Editing a minibinder against a Rathayibacter immunity protein

The target is immunity protein 50 of a polymorphic toxin system, from an unclassified Rathayibacter.

Target sequence: MTTPGPRELLGVWVELEGADVNVMFELGDRLPMEQPDGWFSYGLRIINARGTFVKYFIARVTHDQATAYTFEFEKGTHTYYDPNRIEFRGTVLLAHFPNSTLDLAPGGSIAGFAVIDGNDIAENIRTYVLP

Starting minibinder: SVVYVVEFSRELLERSLAAFREVLRVYRENPEEGLRLLRRVFEELKKAKYGQDIIDAYNPAVTYFGSSEEGIERALEYMVRFLELQLGRL

Co-folded model of the target and the binder:
């Protein structure tokens, strides 16, 4: 990562509101609304203790637009959400995933990640689950 | 809120499967050359209808297996299986 400023993922916060999952991606600076030719994704990976459930909650950013989707790794299944589920709040990119299944039982793993153009990868970004 | 599912065409899936099989073959012999080929495949996918949605599966795969030389090989193998699975669903 050589581009300074806004695209660096500093942390991920997760909040459960009933059946909804809210994910907040804290960035190094305000994300510019005009991107060069590339695209990038910020995500949260959840693996249950048994390793039988692997689910991704992802905000993909292209140009001045972001798209929220989940990916169930074992099934190879995408679920895409309404574009209005993404909000840019200063240095935070907020993604809302209604009626999503999330297994946070002890013994599993939860980690944030960022991928830029499929090649520049930041892994194991610190993730916090809010009460 | 609207949730929708991507509909991949058979033509896109077959071309993508052939492309990822070639990337995997080249990567196993020369990882640097394999990555250069992968970047070209991504550039072509970005231009195709639903091509980005194929890339959307790669990003989870590489973060699942890790971005080491071995991890990328596993991710490429996953992509081949993912595309075969999508073809089987048509």
């Amino acid at each position: 990562m050589t581009t300074p400023g806004p695209r660096e993922l500093l942390g991920v916060w997760v909040e459960l509101e009933g059946a909804d999952v809210n994910v907040m991606f804290e960035l190094g600076d305000r994300l510019p609304m005009e991107q060069p030719d590339g695209w990038f994704s910020y995500g949260l990976r959840i693996i249950n203790a048994r390793g039988t459930f692997v689910k991704y909650f992802i905000a993909r950013v292209t140009h001045d637009q972001a798209t929220a989707y989940t990916f169930e790794f074992e099934k190879g299944t995408h679920t895409y959400y309404d574009p209005n589920r993404i909000e840019f709040r200063g240095t935070v990119l907020l993604a809302h995933f209604p009626n999503s299944t999330l297994d946070l039982a002890p013994g599993g793993s939860i980690a944030g990640f960022a991928v830029i153009d499929g090649n520049d990868i930041a892994e194991n970004i610190r993730t916090y689950v809010l009460p | 809120s609207v949730v929708y599912v991507v509909e991949f065409s058979r033509e896109l899936l077959e071309r993508s499967l052939a492309a990822f099989r070639e990337v995997l073959r080249v990567y196993r012999e020369n990882p640097e050359e394999g990555l250069r080929l992968l970047r070209r495949v991504f550039e072509e996918l970005k231009k195709a209808k639903y091509g980005q949605d194929i890339i959307d599966a790669y990003n989870p795969a590489v973060t699942y297996f890790g971005s080491s030389e071995e991890g990328i090989e596993r991710a490429l193998e996953y992509m081949v299986r993912f595309l075969e699975l999508q073809l089987g669903r048509l």

All structures and binding outcomes here are computed predictions, not experimental measurements.

The first variant combined P60H and Q86N. Binder P60 lay against target Y56, I58 and F71, while binder Q86 hydrogen-bonded to the backbone of target G76. The predicted interface came out more stable, making this variant the incumbent, the design to beat. H60 kept the proline's contacts, reached target F113 and hydrogen-bonded to target Y69, while N86 still held G76. A ring may fill this aromatic patch better, though neither edit was tested alone.

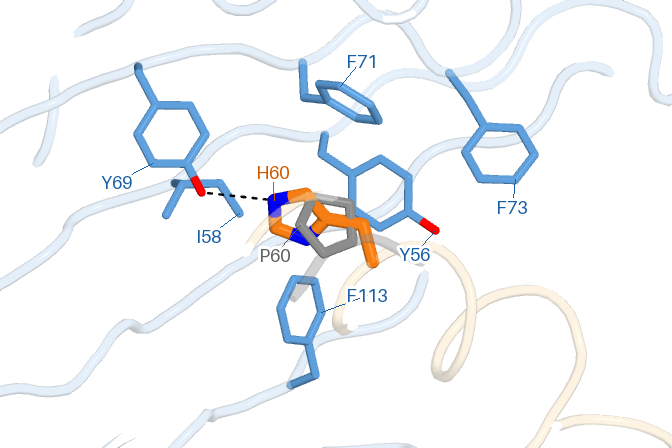
P60H beside target Y56, I58, Y69, F71 and F113, with the old side chain gray, the new one orange and target residues blue. In every panel, a dashed line is a polar contact in that particular model; a bond that most other predictions lack is treated as absent in the text.

Next came V2W and T63Y. Binder V2 only grazed target Y80 and Y81, and T63 touched target R45, Y56 and F113. With both edits in place, predicted binding stayed about level, so the incumbent remained. W2 spread over target Y80 through P83, and Y63 reached E123 but lacked the hydrogen bond to Y56. The extra contact brought no clear benefit.

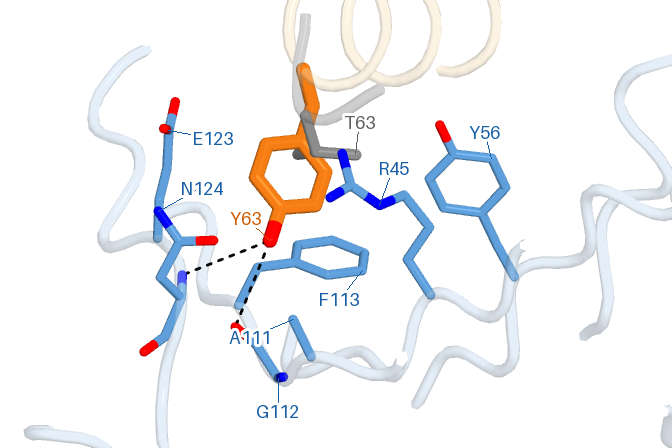
T63Y with target R45, Y56, F113 and E123.

A61R replaced a small alanine in the binder's third helix that rested against target F73. The edit made the binder a far worse predicted partner, and the complex could not be modelled with confidence. There is probably too little room beside F73 for a long, charged side chain.

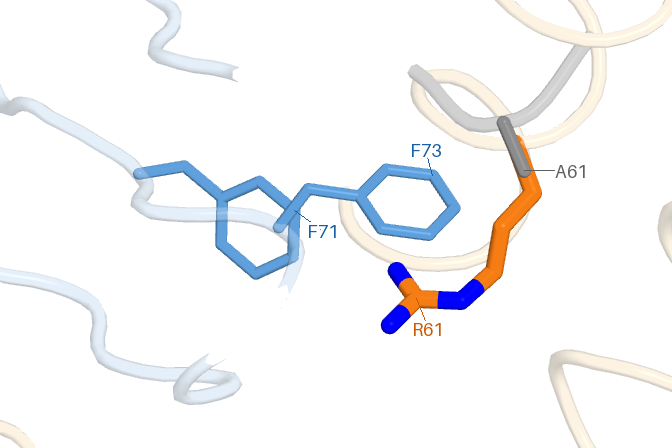
A61R next to target F71 and F73.

V6A was paired with Y64D. Binder V6 lay on target H78 and Y80, with a backbone hydrogen bond to H78, and Y64 sat against target I47, V54 and F73. Together they were a large setback for predicted binding. Both new residues made only glancing contact. Shrinking the valine and putting a charge on a hydrophobic patch could each have contributed.

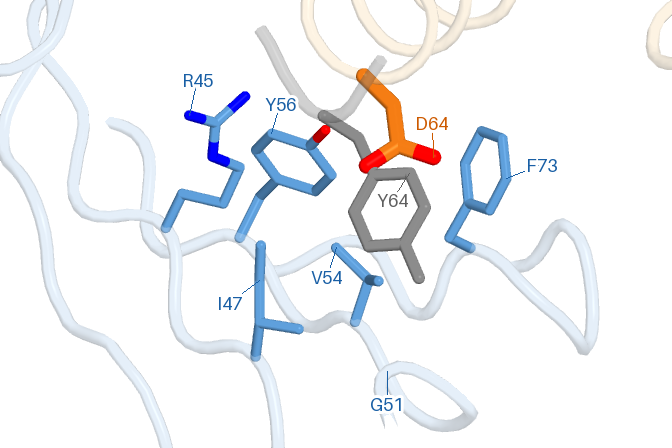
Y64D among target I47, V54, Y56 and F73.

Another variant carried A61K and F82T. Binder A61 touched target F73, and F82 covered target F71, G76 and H78. The interface was predicted to be far less stable, with no reliable binding arrangement. Lysine may crowd position 61 as arginine seemed to, but the loss of the phenylalanine ring could also matter.

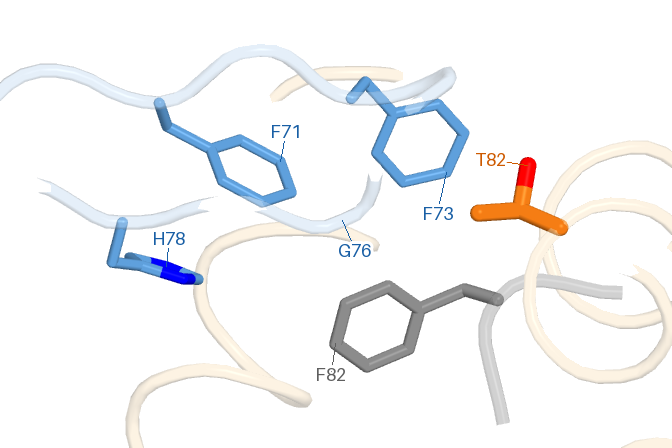
F82T with target F71, F73, G76 and H78.

K46E and R89E reversed two charges on the binder. K46 had no persistent partner in the incumbent, while R89 hydrogen-bonded to the backbone of target K75. Predicted binding fell. Neither glutamate held a lasting contact. Glutamate cannot donate a hydrogen bond to a backbone carbonyl as arginine can, which may explain part of the drop.

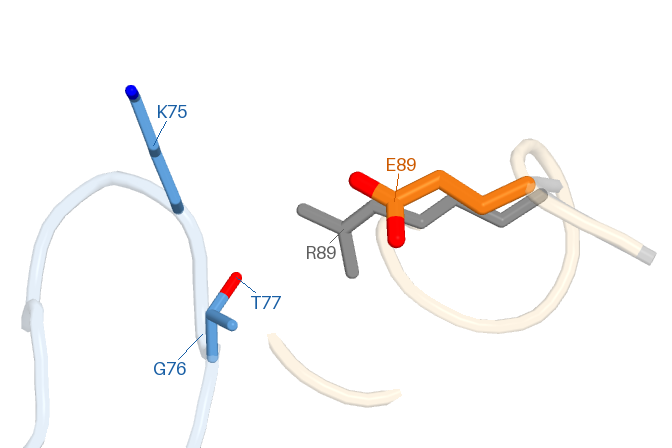
R89E near target K75, G76 and T77.

Q52A shortened a binder glutamine that leaned on target W39. The model had this variant binding better, and it became the incumbent. A52 still touched W39, and binder K46, I55 and D56 now engaged that tryptophan too. Trimming the glutamine perhaps let its neighbors settle closer, and alanine also suits a helix.

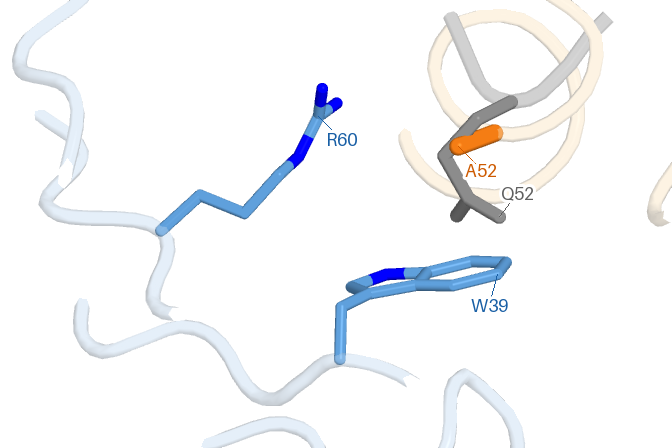
Q52A beside target W39 and R60.

R89K swapped the binder arginine that held the backbone of target K75 for another basic residue. It was a roughly neutral change for predicted binding and was not kept. K89 preserved that hydrogen bond and added one to target T77, suggesting that either long, positive donor can serve.

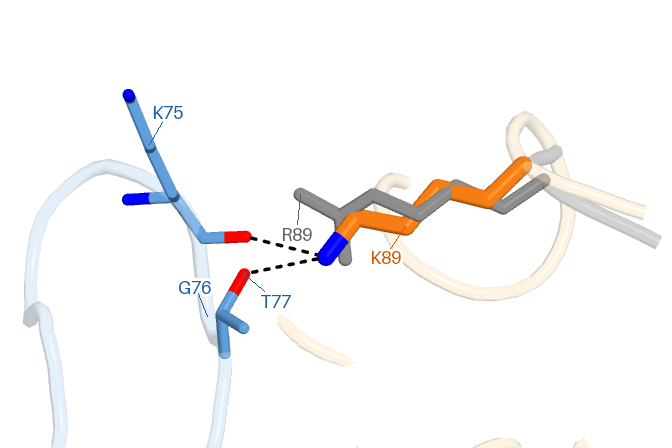
R89K with target K75, G76 and T77.

V5A came with F65Q. Binder V5 brushed target T77, H78 and T79, and F65 rested on target F73. The modelled interface was less stable afterward. A5 only skimmed H78, and Q65 found no consistent partner. Losing a ring beside F73 is one possible cause, and another is that alanine supports the binder's strand less well than valine.

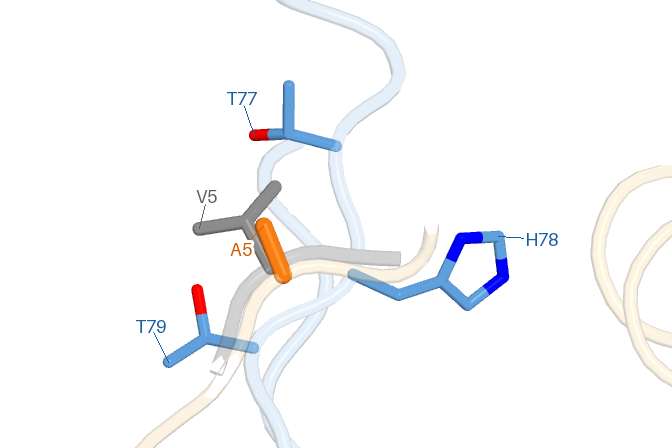
V5A alongside target T77, H78 and T79.

D53S altered a binder aspartate that formed a salt bridge with target R60 and both packed against and hydrogen-bonded to target H78 and Y80. With serine in place, predicted binding dropped. S53 kept the hydrogen bonds but lost the salt bridge and the packing on Y80, so the aspartate's charge and reach probably both help.

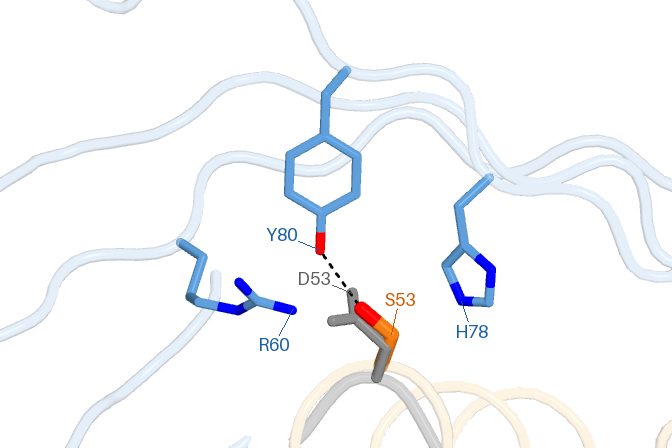
D53S with target R60, H78 and Y80.

S67T and Y78F were tried together. Binder S67 scarcely reached target E123, while Y78 lay on target F71 and F73 and hydrogen-bonded to the F73 backbone. The pair made the binder worse in the prediction. T67 remained marginal, and F78 kept the packing without the hydrogen bond. The missing hydroxyl is the likelier cause, though it was not isolated.

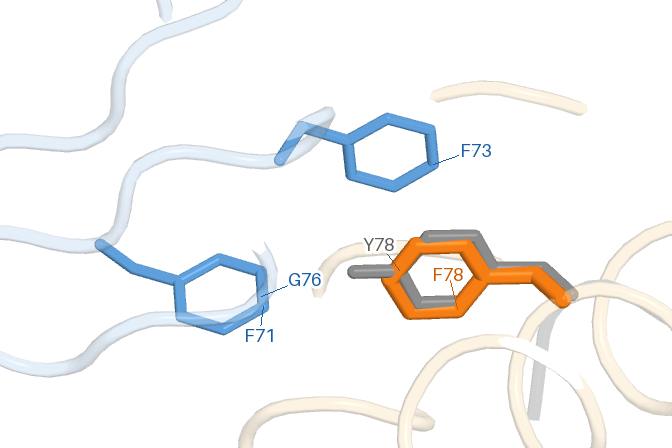
Y78F against target F71, F73 and G76.

D56W was combined with A61L. Binder D56 hydrogen-bonded to target W39 and Y69 and formed a salt bridge with R60, while A61 sat against target F73. The edits were a major setback for predicted binding, leaving no trustworthy model of the complex. Tryptophan cannot make that salt bridge, and leucine may be too bulky at 61 despite being hydrophobic.

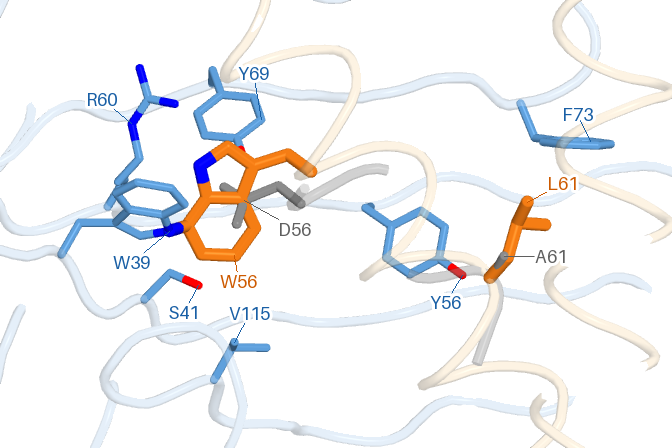
D56W and A61L with target W39, R60, Y69 and F73.

H60F and N86Q revisited two earlier positions. Binder H60 lay on target Y56, I58, F71 and F113, and N86 bonded to the backbone of target G76. The interface was computed to be about as stable as before, and the incumbent stayed. F60 added packing on target Y69, and Q86 made the same bond as asparagine. Either ring and either amide seemed acceptable.

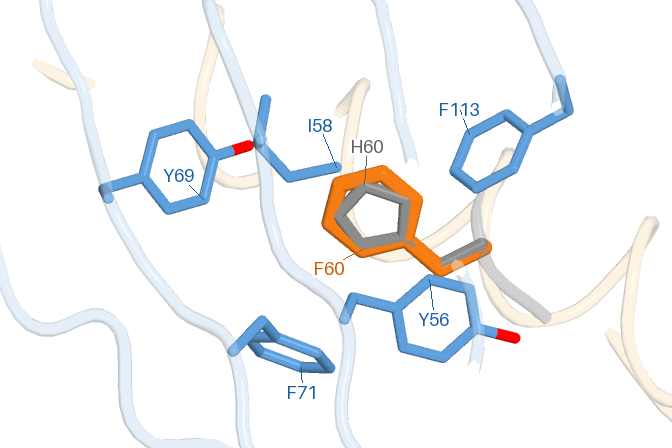
H60F among target Y56, I58, Y69, F71 and F113.

V5A returned, this time with D56T. Binder V5 lightly touched target T77 through T79, and D56 linked target W39, R60 and Y69. Predicted binding declined. T56 touched W39 and hydrogen-bonded to target H78 but gave up R60 and Y69, and binder V6 lost its hold on H78. Either the missing salt bridge or a loosened strand could be responsible.

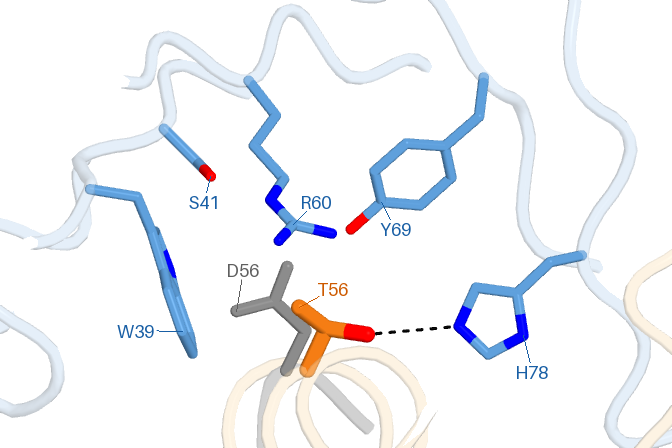
D56T with target W39, R60, Y69 and H78.

N86Y and R89L changed the binder residues that hydrogen-bonded to the backbones of target G76 and K75, respectively. This variant was predicted to bind far worse. Y86 still bonded to G76, but L89 made no stable contact, and binder Y78 slipped off target F71. The result fits a need for a donor at 89, although the bulky tyrosine may have disturbed nearby packing.

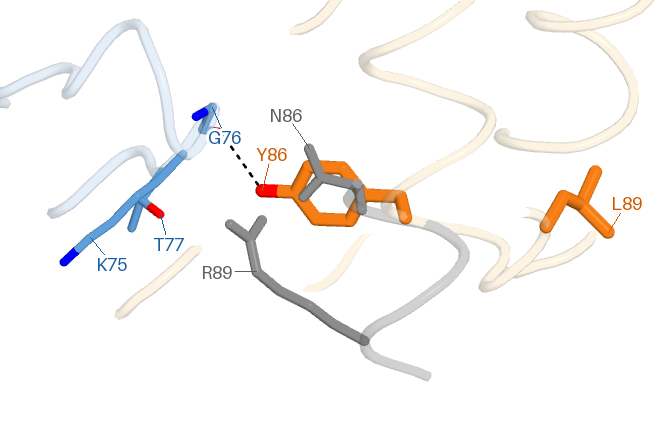
N86Y and R89L near target K75, G76 and T77.

N59F was paired with H60F. Binder N59 touched target V115 and I121 and hydrogen-bonded to the G118 backbone, while H60 occupied the patch around target Y56 and F71. The pair improved predicted binding and became the incumbent. F59 lay across V115 and G118 through I121, and F60 again reached target Y69. Since H60F had appeared in a neutral variant, the added nonpolar surface at 59 plausibly helped, but N59F was never tried alone.

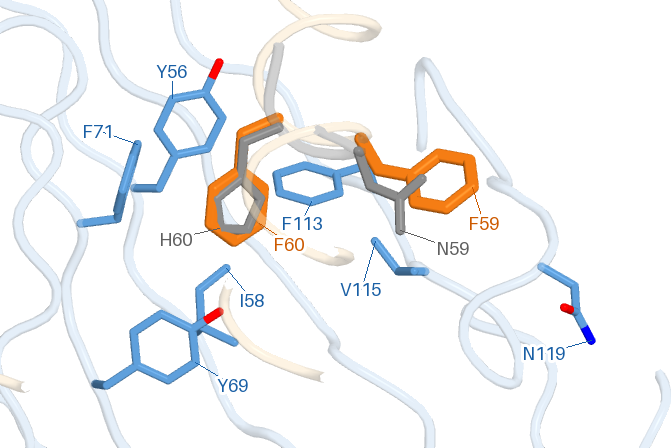
H60F and N59F with target Y56, F71, F113, V115 and N119.

K46R came with T63D. Binder K46 now contacted target D117, G118 and N119, and T63 touched target R45, Y56 and F113. The predicted interface was about as stable as before, so neither edit was kept. R46 retained D117 and touched target W39. D63 formed a salt bridge with R45 but sat near the negative target E123, which may have offset the gain.

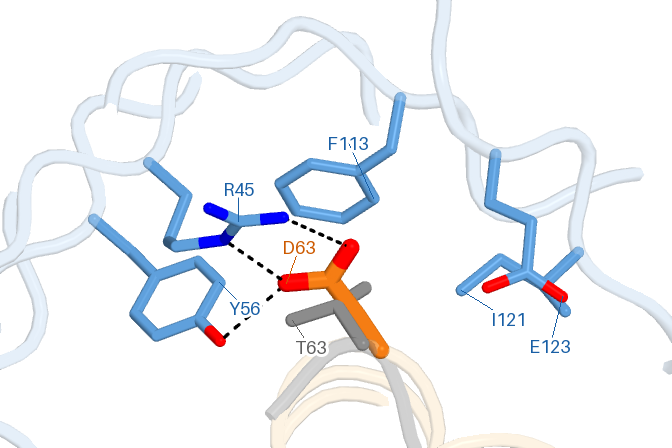
T63D with target R45, Y56, F113 and E123.

The best design overall carried Q52A, N59F, P60F (by way of histidine) and Q86N. It was predicted to bind far better than the start, with a confidently modelled interface.

Final sequence: SVVYVVEFSRELLERSLAAFREVLRVYRENPEEGLRLLRRVFEELKKAKYGADIIDAYFFAVTYFGSSEEGIERALEYMVRFLELNLGRL

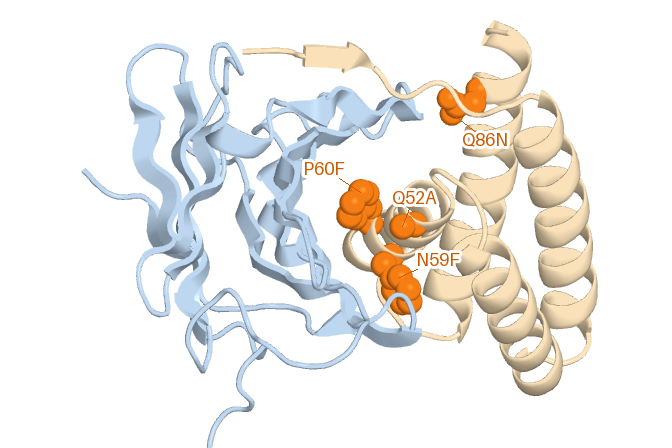
The final complex, with the target pale blue, the binder pale orange and side chains that differ from the start as orange spheres.

The predictions favor a binder whose third helix covers the target's hydrophobic face with rings: phenylalanine at 59 over target V115 and I121, phenylalanine or histidine at 60 among Y56, I58 and F71, and tyrosine at 64 on I47 and V54. Between them, small residues do best, with alanine at binder 52 by target W39 and at 61 by F73. Binder F65, Y78 and F82 appear worth keeping around target F71 and F73, though they, like Y64, were only changed alongside other edits.

On the polar side, the models favor aspartates at binder 53 and 56 facing target R60, an amide at 86 for the G76 backbone, and arginine or lysine at 89 for the K75 backbone. They also favor keeping binder V5 and V6, where the binder's strand pairs with the target's around H78 and Y80. Binder positions 2 and 63 seem tolerant of change. The changes to avoid, on these predictions, are enlarging position 61, removing the acids near R60, stripping rings from the hydrophobic face and dropping the donors that reach the target's backbone.